# Nanobody variants against a Bacillaceae late competence protein

The target is a late competence protein from Bacillaceae.

Target sequence: MSSTTITPQEAELIAKQVKEQLILAQHVAIAHNRNVHIRVDQDTKEFRIRFAIGGDYLVVPFQHSSMLFERMTIFPNSIYFLPNGHPGVSGSFSLRIGDHKYQYTVYLGKGMVAYRKM

Starting nanobody, numbered sequentially along the chain: QVQLQESGGGLVQPGGSLRLSCAASGFSLSDANMSWVRQAPGEGREWVSYISATGKLTYYADSVKGRFTIARDNVKNTLYLLMDSLKSDDTAVYYCARPLTIIVGSPSGVAVLVWGQGTQVTVSS

Co-folded model of the target and the binder:
């Protein structure tokens, strides 16, 4: 069977991609002039960018089987972006990838998203 | 070694049916989100169907909705595409794939992590 071990470099690449997907969701909201919602489904192992009406826009399968999103102050499914690109909520969540853990923070104003290794 | 091997293609008349199979080796299908992608002669690749690892979520391209069905058999580690009401526009090489990204509503909006070998489907009167 294939190994599920992940190197720090591979984990960091995945963590960066999740930040980029959040920023993409913001840009999709601006480009389409619509609210855009984040949906993480840990059973189907997908990160989805969705319109509130009209359904899924982008589907990104989890890139590693060990990925697990966890609530800190928010869970990612609370995140949405307004047509002007501003987030509708602020808060933090974490992502585990193998033995590595990352904190993401969504800031109100300007739609800033940051992450750091924990 | 991860491998995907398609079979079940062939020549069929319009209105006919085919079932494509994709045997997966080197990984468990129960852990993978999977897609069928096709490429017609002289055309770009387009995704036609997607199924989540659990099977609970499926997507179909508008061009095949209601005619194609994606399914999996985790015991046999095999992915299927059941194709009904085939049209000449369905003529293509069909690939089983592990997708990296799908843009819903955009046939060309697919990035692929792992490709299969492909199986030819020809719909001709």

All structures and shifts in affinity described here come from computation, not from experiment.

## 1. N33A

The CDR1 mutation N33A gives a much higher predicted affinity than the starting design. The binder's Asn33 hydrogen-bonds to the backbone of target Thr44 and Lys45 and rests against target Pro61, whereas alanine keeps only the proline contact. Elsewhere, binder Leu57 gains contact with target Thr44 and Glu46, and binder Ile103 leaves target Leu58.

A buried amide must shed its water, and its hydrogen bonds may not repay that cost here. A methyl group plausibly suits the proline ring and lets CDR2 settle closer. This design becomes the current lead.

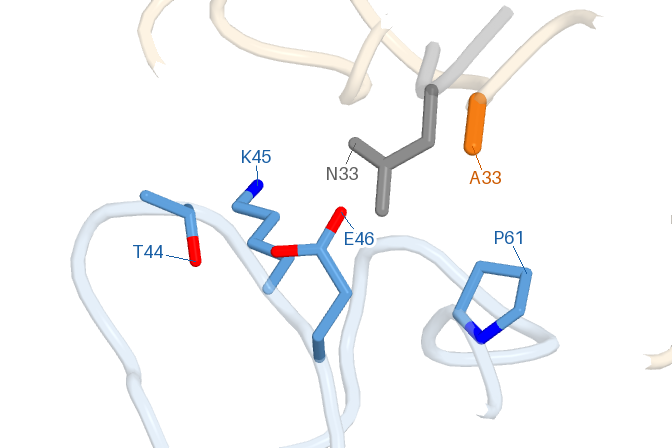
N33A is shown with the old side chain in gray, the new one in orange, and target Thr44, Lys45, Glu46 and Pro61 in blue. Dashes in these pictures mark polar contacts in a single prediction; some don't hold up in repeat predictions, and the text doesn't count them.

## 2. Y50R

With Y50R in CDR2, predicted affinity is far lower than in the current lead. Binder Tyr50 hydrogen-bonds to target Glu46 and lies against Glu46, Val59 and Pro61. Arginine could in principle pair with the glutamate, but the variant cannot be placed reliably on the target. A flexible, charged chain is probably a poor substitute for a ring over this partly nonpolar surface. Tyr50 stays.

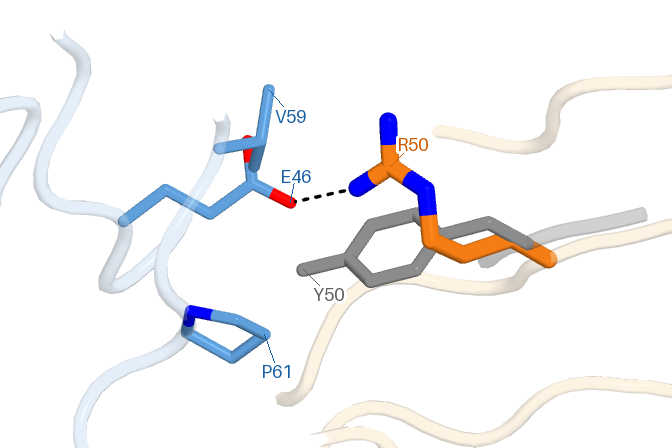
Y50R is shown with target Glu46, Val59 and Pro61.

## 3. Y50E

Glutamate at the same position, Y50E, also lowers predicted affinity sharply and is set aside. No dependable binding geometry emerges, so the explanation rests on chemistry: the mutation removes the aromatic ring and would bring a negative charge close to target Glu46.

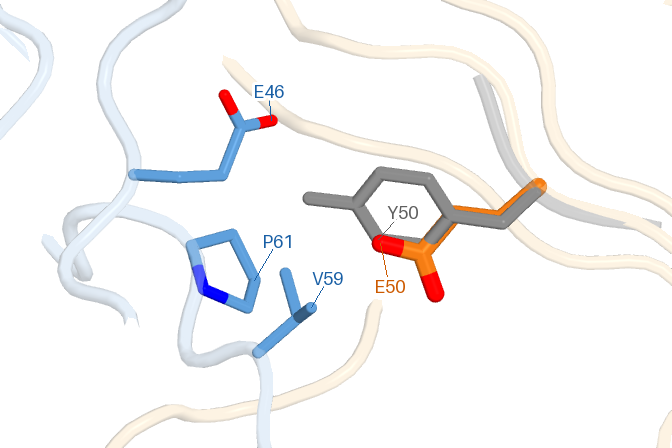
The Y50E variant is laid onto the earlier design's pose, with target Glu46, Val59 and Pro61.

## 4. S52D

Predicted affinity is about the same after S52D, in CDR2. Binder Ser52 only grazes target Thr44 and Glu46. The aspartate variant docks differently, forming a salt bridge with target Lys16 while pressing against the like-charged Glu20. Because the binder has moved, the result does not show that aspartate fits the serine's original surroundings. The current lead keeps Ser52.

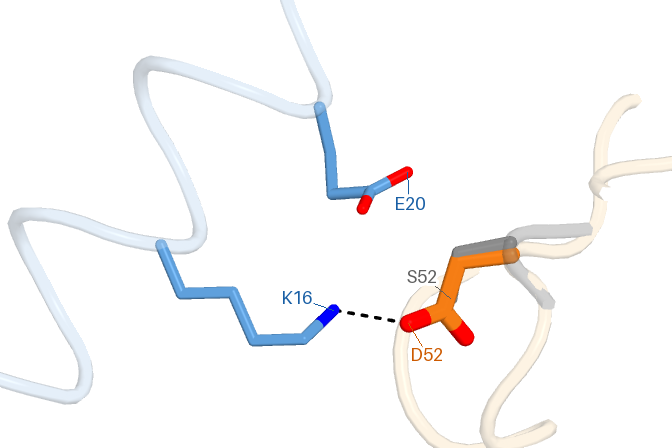
S52D is shown with target Lys16 and Glu20, the old binder laid onto the new pose.

## 5. L57N

Another CDR2 mutation, L57N, raises predicted affinity. In the current lead, Leu57 touches target Thr44 and Glu46. Asparagine preserves the threonine contact and forms a hydrogen bond to the glutamate. The two side chains are similar in size, so the gain likely comes from offering the carboxylate a polar partner in place of hydrocarbon. The current lead is now N33A/L57N.

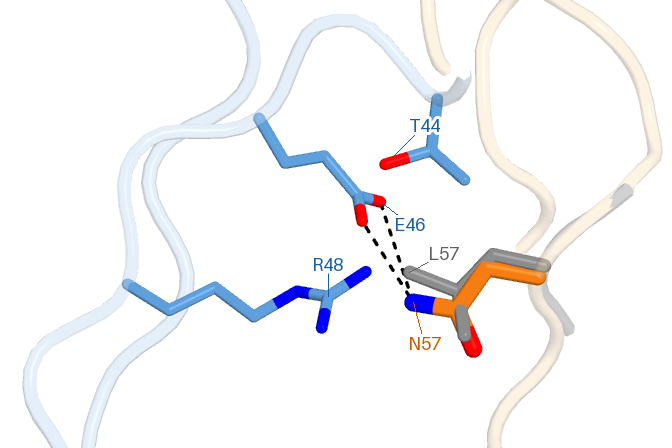
L57N is shown with target Thr44, Glu46 and Arg48.

## 6. Y50F

Y50F removes only a hydroxyl group, yet predicted affinity is much lower. The binder's phenylalanine covers target Glu46, Val59 and Pro61 but cannot make the tyrosine's hydrogen bond to Glu46. Binder Thr54 also gains contact with target Thr44, while binder Asp31 loses target Ser65. The ring alone appears insufficient, perhaps because it shields the glutamate from water without supplying a donor. The mutation is dropped.

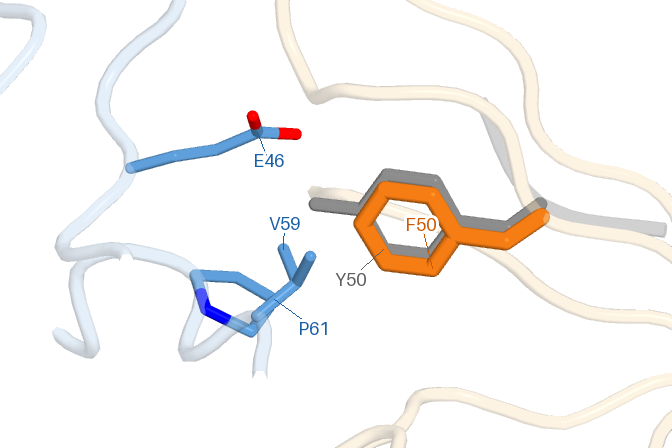
Y50F is shown with target Glu46, Val59 and Pro61.

## 7. P99Y

In CDR3, P99Y brings a steep fall in predicted affinity. Binder Pro99 makes only glancing contact with target Pro61 and Gln63. Tyrosine merely brushes Pro61, and the neighboring binder Leu100 loses its contact with Gln63. These small changes hardly explain so large an effect; the rigid proline may be holding CDR3 in shape. It is retained.

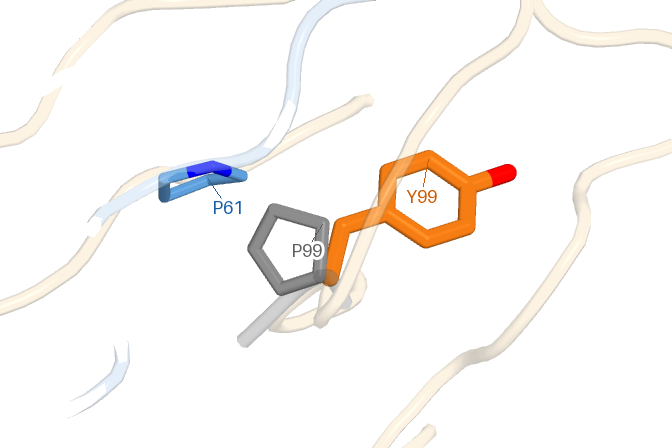
P99Y is shown with target Pro61.

## 8. V104Q

The design carrying V104Q, further along CDR3, has lower predicted affinity. Binder Val104 sits against target Asp56 and Tyr57, and its backbone hydrogen-bonds to that of Tyr57. Glutamine finds no consistent partner, and the binder adopts another pose. Valine's branched side chain favors an extended backbone, which may help CDR3 pair with the target strand. Val104 remains.

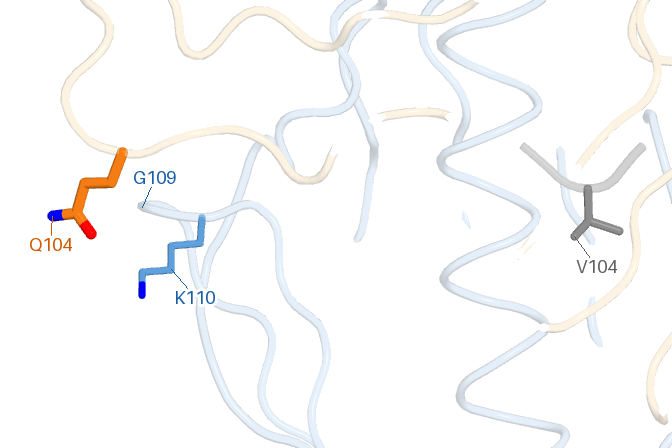
V104Q is shown with target Gly109 and Lys110, the old binder laid onto the new pose.

## 9. T54R

T54R, in CDR2, leaves predicted affinity essentially unchanged. Binder Thr54 hydrogen-bonds to the backbone of target Asp43. Arginine gives up that bond and lies near the positive charge of target Lys45, and binder Asp31 parts from target Ser65. The contacts suggest a penalty that does not appear, possibly because water screens the charges and replaces the bond. The mutation is not adopted.

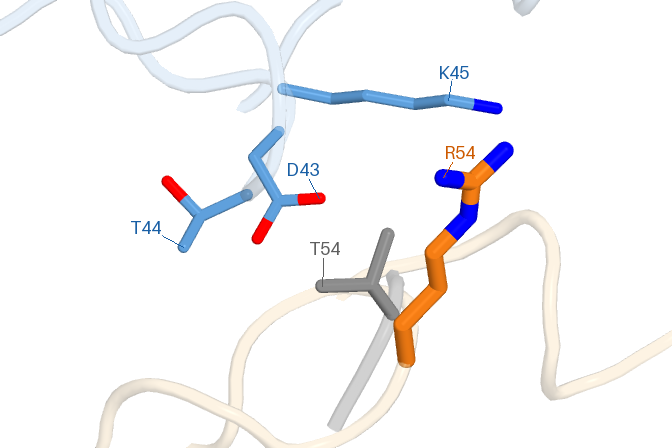
T54R is shown with target Asp43, Thr44 and Lys45.

## 10. S52L

Predicted affinity is far lower with S52L. The binder's small serine fits beside target Thr44 and Glu46 with minimal contact, while the leucine variant has no well-defined placement. There may be too little room for a bulky, nonpolar group, which would also be consistent with the relocation of the aspartate variant. The current lead stands.

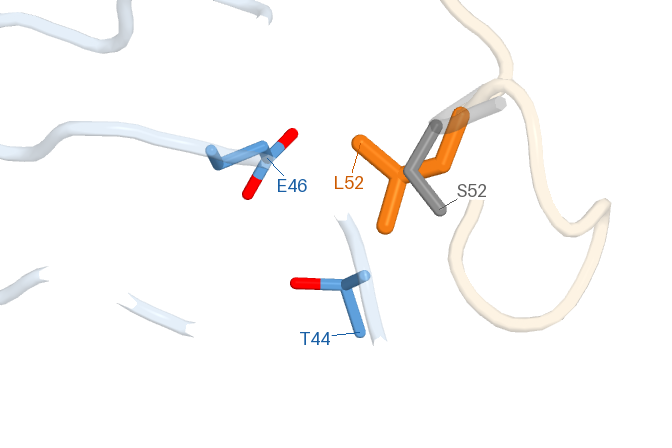
S52L is shown with target Thr44 and Glu46.

## 11. Y50N

Y50N lowers predicted affinity greatly. Unlike tyrosine, the short asparagine makes no lasting contact with the target. Binder Tyr59 switches its hydrogen bond from target Asp56 to Glu46, and binder Thr54 meets target Thr44. In CDR3, Ile102 and Val104 lose their packing against target Val59 and Tyr57, respectively.

Together, the substitutions at position 50 suggest that it needs both a ring and a hydroxyl held within reach of target Glu46. Tyrosine is kept.

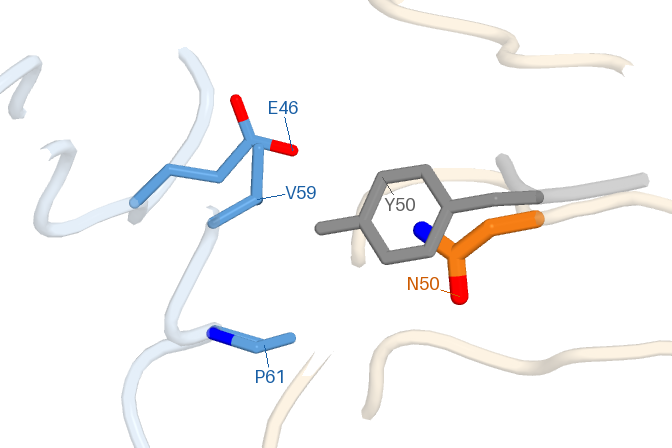
Y50N is shown with target Glu46, Val59 and Pro61.

## 12. S52T

The conservative mutation S52T gives a much lower predicted affinity. Threonine contacts target Thr44 and Glu46 more fully than serine does, but binder Ile102 loses its packing against target Val59, as does binder Asp31 against target Ser65. The extra methyl group may act as a wedge, adding local contact at the expense of the wider fit. Ser52 stays in place.

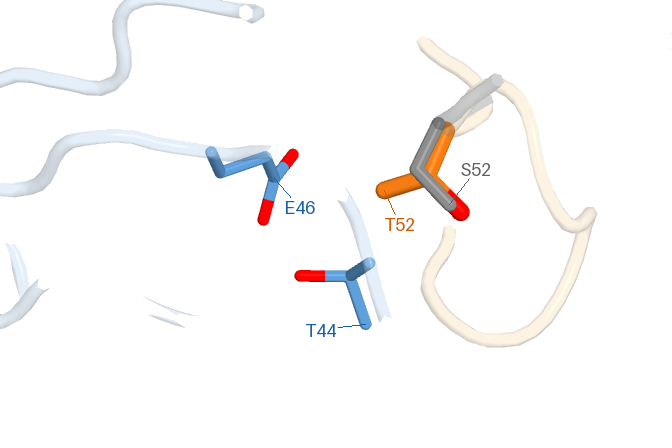
S52T is shown with target Thr44 and Glu46.

## 13. S106G

Little changes in predicted affinity with S106G, in CDR3. Neither serine nor glycine engages the target consistently. Binder Val104 gains contact with target Val59, and binder Gly105 forms a backbone hydrogen bond with target Tyr57, while binder Asp31 loses target Ser65. The cost of ordering a more flexible loop may offset the gains. The mutation is not carried forward.

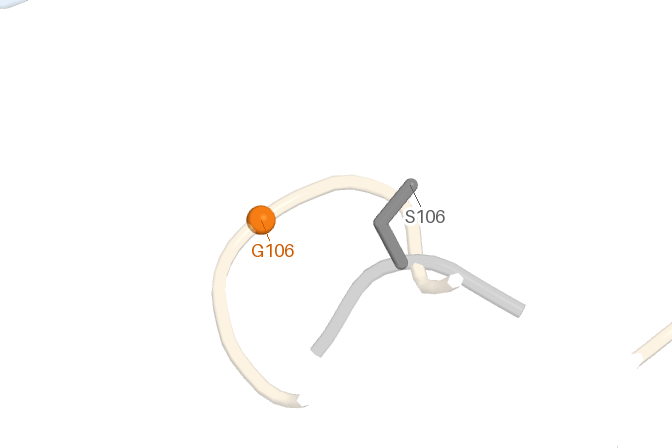
S106G is shown with the old binder laid onto the new pose and no target residue near enough to draw.

## 14. T101F

Predicted affinity is higher with T101F, also in CDR3. Binder Thr101 touches target Val60, whereas phenylalanine spans both Leu58 and Val60. Alternate residues of a strand point to the same side, so these probably form a hydrophobic patch that the ring covers better than threonine can. Binder Asp31 again loses target Ser65, a contact that appears dispensable. N33A/L57N/T101F becomes the current lead.

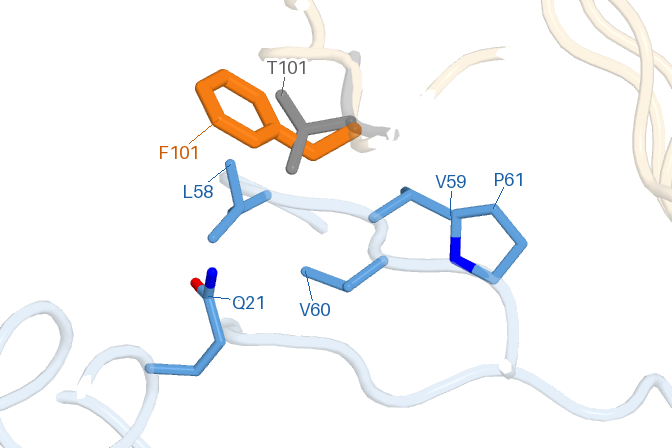
T101F is shown with target Gln21, Leu58, Val59, Val60 and Pro61.

## 15. L100I

At the adjacent CDR3 position, L100I roughly matches the current lead in predicted affinity. Binder Leu100 rests against target Gln63, while isoleucine skims Val59, Val60, Pro61 and Gln63. Trading a firm contact for scattered light ones seems to bring no net benefit, and Leu100 is retained.

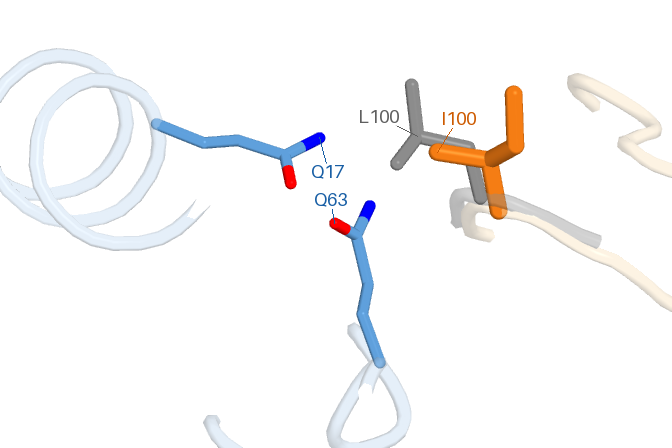
L100I is shown with target Gln17 and Gln63.

## The final design and what the target favors

The best design overall is N33A/L57N/T101F, with a confidently modelled interface and a far higher predicted affinity than the start.

Final sequence: QVQLQESGGGLVQPGGSLRLSCAASGFSLSDAAMSWVRQAPGEGREWVSYISATGKNTYYADSVKGRFTIARDNVKNTLYLLMDSLKSDDTAVYYCARPLFIIVGSPSGVAVLVWGQGTQVTVSS

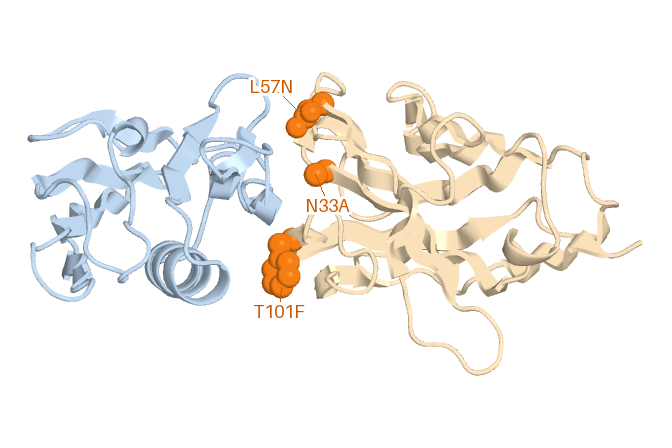
The final complex is shown with the target in pale blue, the binder in pale orange, and the side chains changed by N33A/L57N/T101F as orange spheres.

The predictions favor a binder whose CDR3 runs along the target strand from Tyr57 to Pro61. Binder Ile102 and Val104 pair their backbones with target Val59 and Tyr57, and binder Ile103 adds packing against Tyr57. This stretch suits branched hydrophobic residues, with an aromatic ring at binder position 101 to cover target Leu58 and Val60. Proline is preferred to tyrosine at binder position 99, and either leucine or isoleucine serves at 100.

Around target Glu46, the predictions favor neutral hydrogen-bond donors: tyrosine at binder position 50 and asparagine at 57. Nearby, binder Tyr59 bonds to target Asp56, though no mutation tests its contribution. Small side chains complete the fit, with alanine at binder position 33 and serine at 52, while positions 54 and 106 tolerate the substitutions tried.

To preserve predicted affinity, avoid replacing the binder's Tyr50, even with phenylalanine, adding nonpolar bulk at 52, putting a large ring in place of Pro99, or exchanging Val104 for a long polar side chain.